Scientist: The target is a Photorhabdus CDI immunity protein domain-containing protein: MNKEQISWLMTTKDYLYQDHGRDLYDVIYATLSEDKMSYKLFLKMASEGHGFSPSEGFSYALDQDWDIPEEFNEVTFFLGEYESLSISPNHFVQLMQYITDAYIQAYPNDKASVELYMEQLRERYP

The starting antibody Fv, numbered sequentially along each chain, is: VH: EVKLQESGPSLVKPSQTLSLTCSVTGDPIRKGIWSWIRQFPGNRLEYMGFVYLRGRTYYNPSLKSRISITRDTSKNQYYLDLNSVTTEDTAVYYCANGGGEYWGQGTTVTVSS VL: DIELTQSPATLSVTPGNSVSISCRASQSLLFFSGIDMLFWYQQKSHESPRLLIKYATELLSGIPSRFSGSGSGTDFTLSINSVETEDLAVYFCQQSLDWDTTFGGGTKLEIK

Backbone model:
């Protein structure tokens, strides 16, 4: 996907970088810019509790990635062999809503499906 | 408060498998990243690999055909197996957490007939 | 692999003077978020390595403030202000970009 097709995501960068969303923005950017999956599929996976690894040495984990999902209490980002940034699940949902709002402005025909996934995500991480 | 301790044989014959255990206290190994590093005579350090969530692993490409890192979360231990060793595998072997904040004391393994 | 070149290989210093140790990477260690994936370790004789600095500049809790890290991209420096006799050690840089983890060759600090 070229930079024109992800320009909607780039509008969210300053907000996410200022609100502890730097690693989340970078994971999504790497995922979309390298054509690993669509934003809609990324959000669907998140609503089901699955993180993603867009490249070797860069990933994030949600509850289904933990050995014991019931112990899940933080969204963890991995850079190389190190844990980088952790944010609360509630804050992750807030950031994902912000990103999804930008997505809807660029792709209004997807509004119903991404709003459903956001509702599922909010129910998963209240 | 996290403590790591290597254990295993100090002498291994060429062509055999080197097997080491890292025992961890203070944190559960089902969380985080858990690594093996070795140091050759002459001080050169080599990163060998790690195990993390759900038993996923990364291996140094130079070792990928011979190395296995596994874990037992009920014992809070993780393991190194290095197959088909030669005298060039003689080193001090360390276990460490992924952040490198906690290291074991190291165990010297000599490969000799 | 990303090569790390440390210089000098050996450094001799009088206690109370300051030193700098260089680490040069064969490619940039800067990750998306502006984090340099460069780490500094101290290893005293017969001991395991001890992490001093992560992400090029972040001093770990419990490490004396006379240690500091600087640099970005490919050129990094570990500085020790007012060296003490307990600082006798070998110092290693390590990079961990994209799980391609390598170490520098080390710099031996000797106290005169």
């Amino acid at each position: 996907m070229n930079k024109e097709q992800i320009s909607w995501l780039m509008t969210t960068k300053d907000y996410l970088y200022q609100d502890h969303g730097r690693d989340l923005y970078d994971v999504i950017y790497a995922t979309l810019s390298e054509d690993k999956m669509s934003y809609k599929l990324f959000l669907k996976m998140a609503s089901e509790g699955h993180g993603f690894s867009p490249s070797e040495g860069f990933s994030y984990a949600l509850d289904q990635d933990w050995d014991i999902p019931e112990e899940f209490n933080e969204v963890t980002f991995f850079l190389g062999e190190y844990e980088s940034l952790s944010i609360s699940p509630n804050h992750f949902v807030q950031l994902m809503q912000y990103i999804t709002d930008a997505y809807i402005q660029a792709y209004p025909n997807d509004k119903a499906s991404v709003e459903l996934y956001m509702e599922q995500l909010r129910e998963r991480y209240p | 408060e996290v403590k790591l301790q290597e254990s295993g044989p100090s002498l291994v014959k060429p062509s055999q498998t080197l097997s080491l255990t890292c025992s961890v206290t203070g944190d559960p190994i089902r969380k985080g990243i858990w690594s093996w590093i070795r140091q050759f005579p002459g001080n050169r350090l080599e990163y060998m690999g790690f195990v993390y969530l759900r038993g996923r692993t990364y291996y140094n490409p130079s070792l990928k055909s011979r190395i296995s890192i596994t874990r037992d979360t009920s014992k809070n231990q993780y393991y190194l197996d290095l197959n088909s060793v030669t005298t060039e595998d003689t080193a001090v072997y360390y276990c460490a957490n992924g952040g490198g904040e906690y290291w074991g004391q190291g165990t010297t393994v000599t490969v000799s007939s | 692999d990303i090569e790390l070149t440390q210089s000098p290989a050996t450094l001799s210093v009088t206690p109370g003077n300051s030193v700098s140790i260089s680490c040069r990477a064969s490619q940039s260690l800067l990750f998306f978020s502006g984090i340099d994936m460069l780490f500094w370790y101290q290893q005293k004789s017969h001991e395991s390595p001890r992490l001093l600095i992560k992400y090029a500049t972040e001093l770990l809790s419990g490490i004396p403030s006379r240690f500091s890290g600087s640099g970005s991209g490919t050129d990094f420096t570990l500085s020790i202000n007012s060296v003490e006799t307990e600082d006798l050690a070998v110092y290693f840089c390590q990079q961990s970009l994209d799980w391609d983890t390598t170490f520098g060759g080390g710099t031996k600090l000797e106290i005169k």

Where do they meet?

Colleague: Heavy-chain loops meet the target around Asp65 to Asp67, light-chain CDR-L1 reaches its Asp26 and Phe58, and both chains surround its Phe78 to Tyr82 stretch. Nothing is measured in a lab; every structure and effect is computed.

Scientist: The first trial combines heavy-chain Leu53 to Phe and Gly98 to Val with light-chain Phe32 to Leu. Leu53 contacts target Phe78, Gly98 grazes Glu81 and Tyr82, and Phe32 rests on Asp26, Ala30 and Phe58. How does recognition change?

Colleague: Predicted recognition worsens sharply. No reliable pose emerges, so contacts cannot explain why.

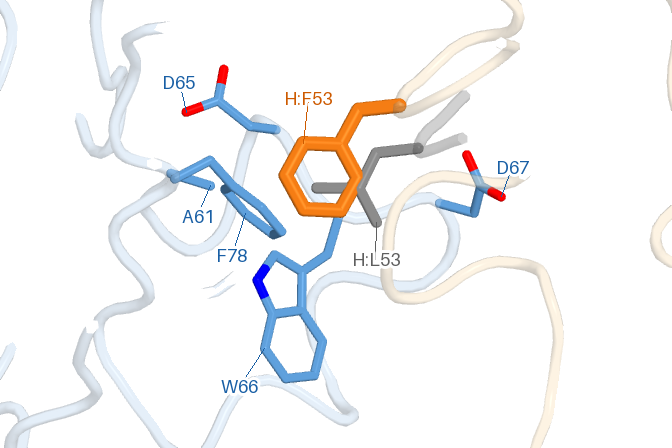
Heavy-chain Leu53 to Phe near target Asp65, Trp66 and Phe78, with old side chains gray, new ones orange and target residues blue. Only one of the repeated predictions is pictured each time, with dashes for its possible hydrogen bonds; the description keeps to bonds found in a majority of the models.

Scientist: Could heavy-chain Gly98 to Asp with light-chain Phe39 to Ile tighten the hold? Both original residues border target Tyr82.

Colleague: No, the predicted hold is looser. Ile39 still touches Tyr82. Asp98 hydrogen-bonds to target Glu83's backbone but sits near its negative charge, so repulsion may contribute.

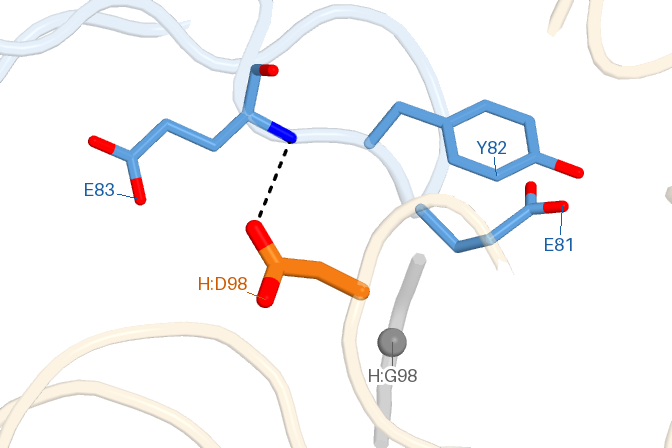
Heavy-chain Gly98 to Asp beside target Glu81, Tyr82 and Glu83.

Scientist: Is binding better after heavy-chain Ile33 to Pro and Phe50 to Ser, plus light-chain Phe39 to Trp? Ile33 covers target Phe78 and Glu81, Phe50 meets Glu81, and Phe39 meets Tyr82.

Colleague: It's predicted to be far worse, without a dependable pose. Reshaping so much packing around one strand may be too disruptive.

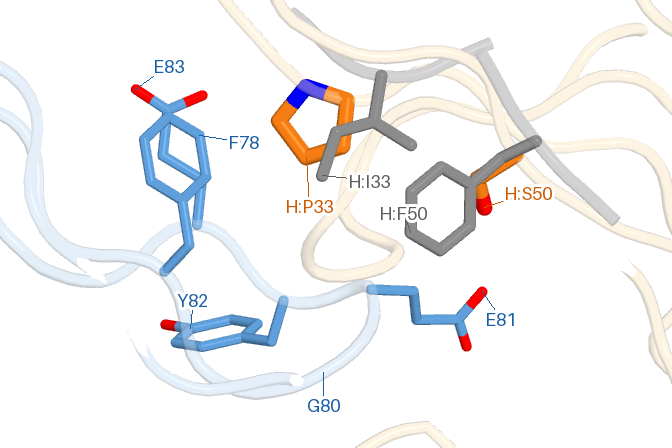
Heavy-chain Ile33 to Pro and Phe50 to Ser near target Phe78 and Glu81.

Scientist: Evaluate heavy-chain Arg54 to Lys with light-chain Tyr55 to Phe and Gln94 to Met. Arg54 contacts target Asp65 and makes a backbone hydrogen bond with Asp67. Tyr55 skims Tyr82 to Ser84, and Gln94 hydrogen-bonds to Glu81 and Tyr82.

Colleague: Predicted affinity is about the same, so the incumbent stays. Lys54 adds contact with target Trp66 and a hydrogen bond to Gln64's backbone, and Phe55 leans on Tyr82. Met94 loses glutamine's hydrogen bonds, perhaps offsetting those gains.

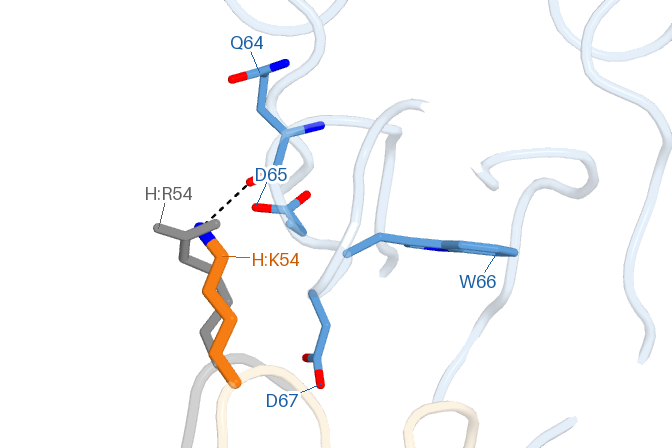
Heavy-chain Arg54 to Lys beside target Gln64 to Asp67.

Scientist: Now take heavy-chain Arg54 to Lys with light-chain Phe32 to Tyr and Thr101 to Ser. Arg54 lies by target Asp65, Phe32 by Asp26, Ala30 and Phe58, and Thr101 brushes Glu81. What happens to recognition?

Colleague: It improves in the prediction, making this the incumbent. Tyr32 keeps the ring's packing while its hydroxyl reaches target Glu34. Ser101 hydrogen-bonds to Glu81, and Lys54 to Gln64's backbone. Any of these could help.

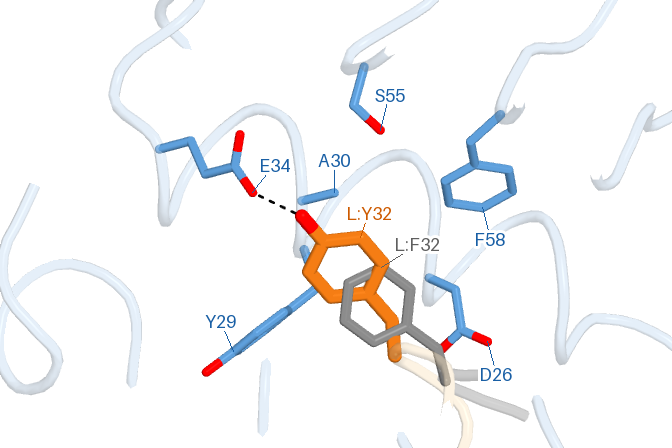
Light-chain Phe32 to Tyr among target Asp26, Ala30, Glu34 and Phe58.

Scientist: Could heavy-chain Arg30 to Ser and Leu53 to Gly, with light-chain Asp98 to Gly, tighten the hold? Arg30 touches target Asp67 and Ile68 and forms a salt bridge with Glu71. Leu53 meets Phe78; Asp98 has no steady partner.

Colleague: No, the modelled hold is much looser, with no trustworthy pose. The glycines might make the loops too flexible, but that is conjecture.

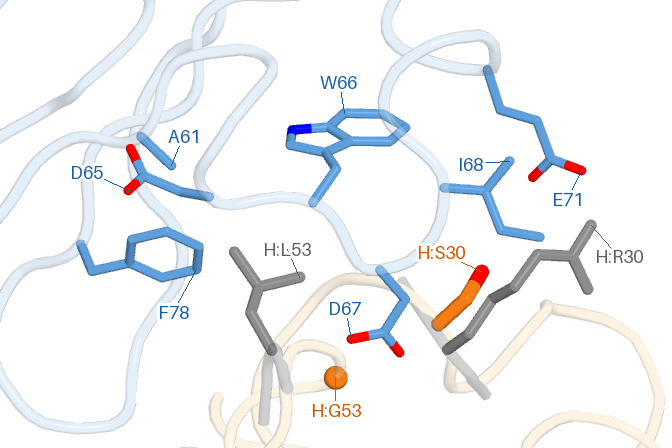
Heavy-chain Arg30 to Ser and Leu53 to Gly near target Asp67, Glu71 and Phe78.

Scientist: At those same heavy-chain contacts, take Arg30 to Leu and Leu53 to Asn, adding light-chain Ser33 to Asp. Ser33 hydrogen-bonds to target Tyr17 and Asp26. Better, or not?

Colleague: Far worse, by prediction. Leu30 retains only target Asp67, Asn53 trades Phe78 for Asp65's backbone, and Asp33 pairs with Lys13 instead of its former partners. The new polar contacts apparently don't repay the losses.

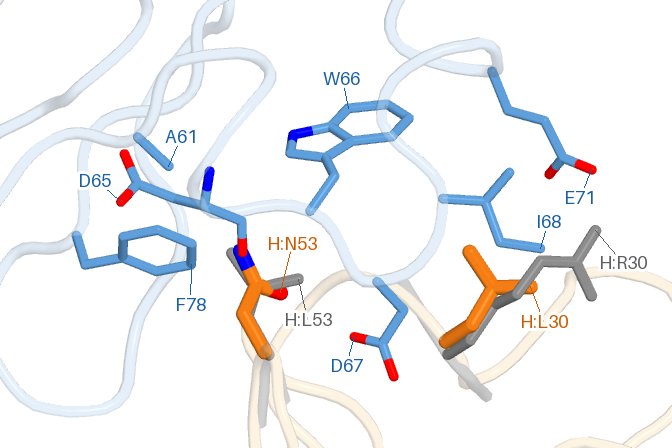
Heavy-chain Leu53 to Asn and Arg30 to Leu near target Asp65, Asp67 and Phe78.

Scientist: How is affinity affected by heavy-chain Arg30 to Ser, Gly98 to Leu and Gly99 to Ser? Arg30 pairs with target Glu71, while both glycines graze Tyr82.

Colleague: Predicted affinity increases, and all three mutations carry forward. Leu98 packs against target Tyr82, and Ser99 hydrogen-bonds to Glu83's backbone. Filling out CDR-H3 plausibly outweighs losing the salt bridge and the bonds from light-chain Gln94 and Ser101 to Glu81. Ser30 still touches Asp67.

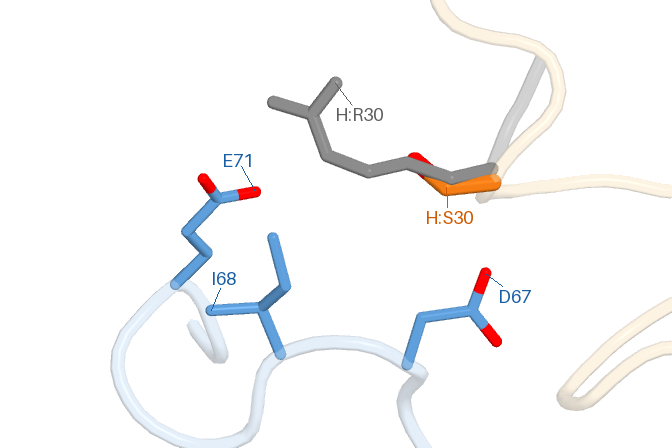
Heavy-chain Arg30 to Ser beside target Asp67, Ile68 and Glu71.

Scientist: How does heavy-chain Lys31 to Met, with light-chain Phe31 to Lys and Ser33 to Leu, alter recognition? Lys31 lies on target Trp66, Phe31 on Phe58 and Leu79, and Ser33 now on Tyr17 and Arg22.

Colleague: Computed recognition falls steeply, and the pose is uncertain. Putting a charge against hydrophobic Phe58 and Leu79 is one suspect.

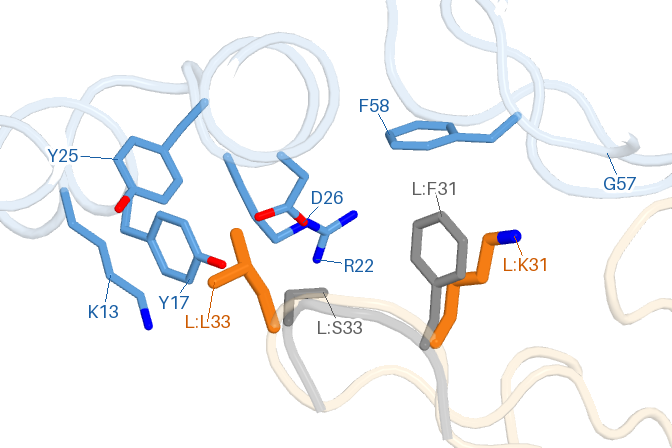
Light-chain Ser33 to Leu and Phe31 to Lys, overlaid on the earlier pose, near target Tyr17, Arg22 and Phe58.

Scientist: Could heavy-chain Tyr52 to Phe and Glu101 to Asp strengthen the hold? Neither original residue touches the target steadily.

Colleague: Yes, a tighter hold is predicted, and both join the incumbent. Phe52 takes over contact with target Phe78 from heavy-chain Leu53. Shedding the hydroxyl may suit that nonpolar surface. Asp101 has no steady contact, though an indirect contribution remains possible.

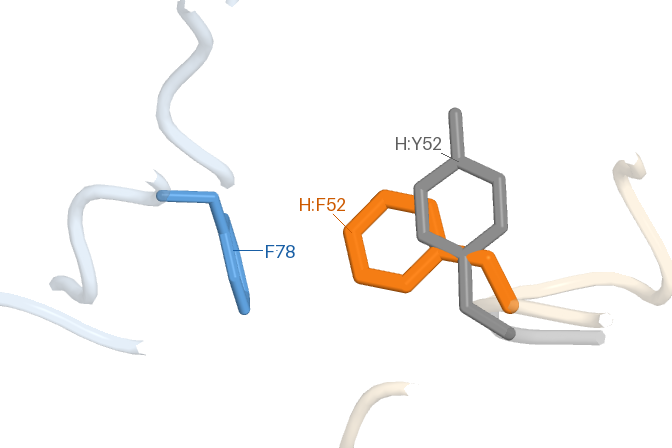
Heavy-chain Tyr52 to Phe beside target Phe78.

Scientist: Is binding better after heavy-chain Gly32 to Ala and Tyr58 to Asp, plus light-chain Phe39 to Tyr? Respectively, they skim target Glu83, skim Glu56 and rest on Tyr82.

Colleague: It's expected to be much worse. Asp58 might repel Glu56, but without a credible pose the cause stays open.

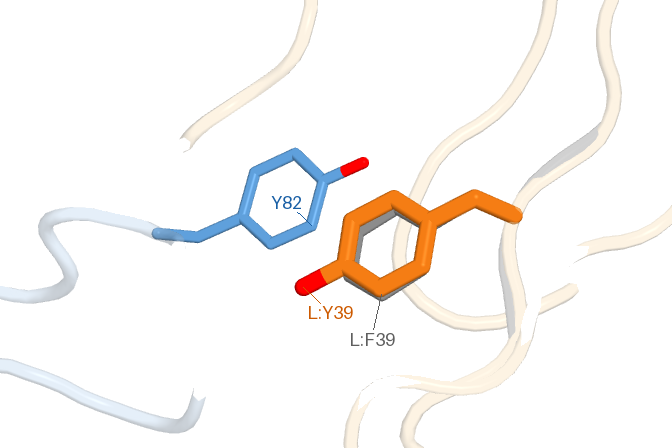
Light-chain Phe39 to Tyr, overlaid on the earlier pose, beside target Tyr82.

Scientist: Evaluate heavy-chain Lys54 to Arg with light-chain Ser33 to Lys and Phe39 to Tyr. Lys54 spans target Gln64 to Asp67, Ser33 meets Tyr17 and Arg22, and Phe39 meets Tyr82.

Colleague: Modelled affinity decreases. Tyr39 keeps Tyr82, but Arg54 loses Gln64 and Trp66, Lys33 finds no steady partner, and light-chain Tyr32 leaves Asp26. Those losses probably outweigh heavy-chain Leu53 regaining Phe78.

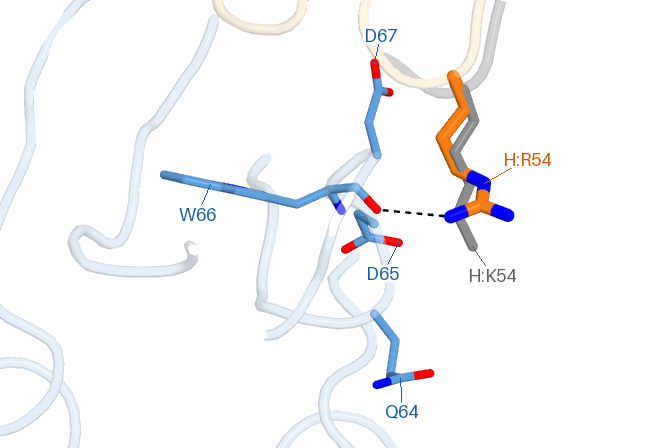
Heavy-chain Lys54 to Arg beside target Gln64 to Asp67.

Scientist: What do light-chain Ile35 to Val and Ser96 to His do to recognition? Ile35 touches target Arg22; Ser96 contacts Tyr82 and hydrogen-bonds to Glu81's backbone and side chain.

Colleague: Predicted recognition worsens greatly. Val35 scarcely reaches Arg22, and His96 lies against Glu81 without those bonds. Heavy-chain Leu98 and light-chain Tyr41 also lose target Tyr82, suggesting histidine crowds this pocket.

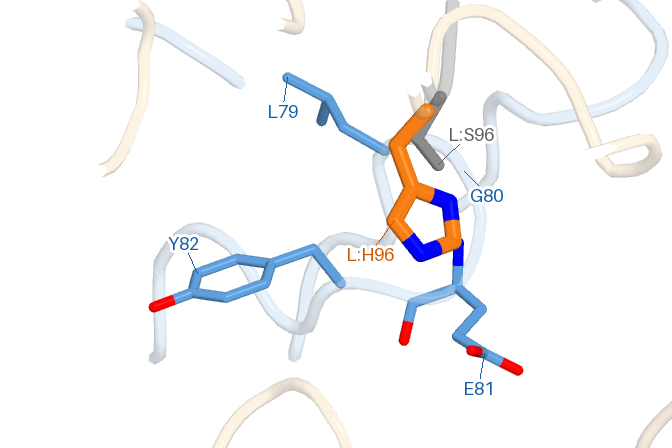
Light-chain Ser96 to His beside target Leu79 to Tyr82.

Scientist: Could heavy-chain Ile33 to Leu, with light-chain Ser33 to Tyr and Ser101 to Pro, tighten the hold? Ile33 covers target Phe78 and Glu81, Ser33 meets Tyr17 and Arg22, and Ser101 brushes Glu81.

Colleague: No, the computed hold is far looser. Leu33 keeps its partners and Pro101 touches Glu81, but Tyr33 shifts to Asp26 and Tyr29, while light-chain Tyr32 loses Tyr29. Light-chain Asp98 also approaches target Glu56. Crowding and repulsion may both contribute.

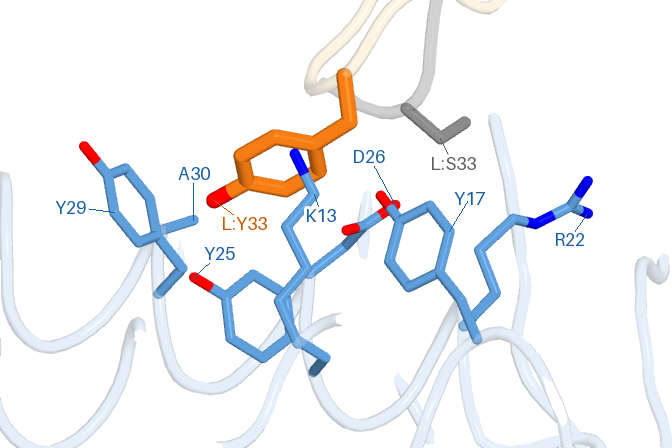
Light-chain Ser33 to Tyr among target Tyr17, Arg22, Asp26 and Tyr29.

Scientist: Which design comes out best?

Colleague: The incumbent, with a confident modelled interface and far better predicted binding than the start. It carries heavy-chain Ser30, Phe52, Lys54, Leu98, Ser99 and Asp101, plus light-chain Tyr32 and Ser101: VH: EVKLQESGPSLVKPSQTLSLTCSVTGDPISKGIWSWIRQFPGNRLEYMGFVFLKGRTYYNPSLKSRISITRDTSKNQYYLDLNSVTTEDTAVYYCANLSGDYWGQGTTVTVSS VL: DIELTQSPATLSVTPGNSVSISCRASQSLLFYSGIDMLFWYQQKSHESPRLLIKYATELLSGIPSRFSGSGSGTDFTLSINSVETEDLAVYFCQQSLDWDSTFGGGTKLEIK

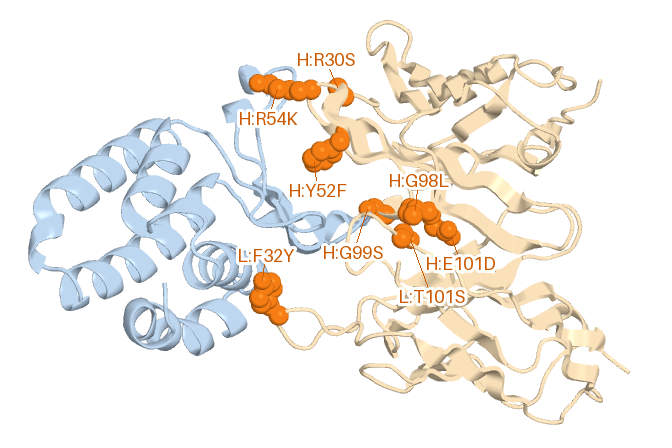
The final complex, target pale blue and binder pale orange, with side chains changed from the start as orange spheres.

Scientist: What does this target want from a binder?

Colleague: The predictions favor surrounding target Glu81 and Tyr82 with nonpolar packing, from heavy-chain Ile33, Phe50 and Leu98 and light-chain Phe39, alongside hydrogen bonds from light-chain Tyr41, Gln94 and Ser96. Heavy-chain Ser99 bonds to the neighboring backbone.

They favor rings at heavy-chain 52 against target Phe78 and light-chain 31 and 32 against Phe58, with Tyr32's hydroxyl reaching Glu34. Light-chain Trp99 covers target Glu56, Gly57 and Gly80, while positive heavy-chain Lys54 and Arg71 suit the acidic patch around Asp65 and Asp67.

They argue against acids near target Glu56 or Glu83, enlarging light-chain Ser33 or Ser96, and replacing heavy-chain Leu53 or light-chain Phe39. Since mutations always come in groups, each preference remains an inference.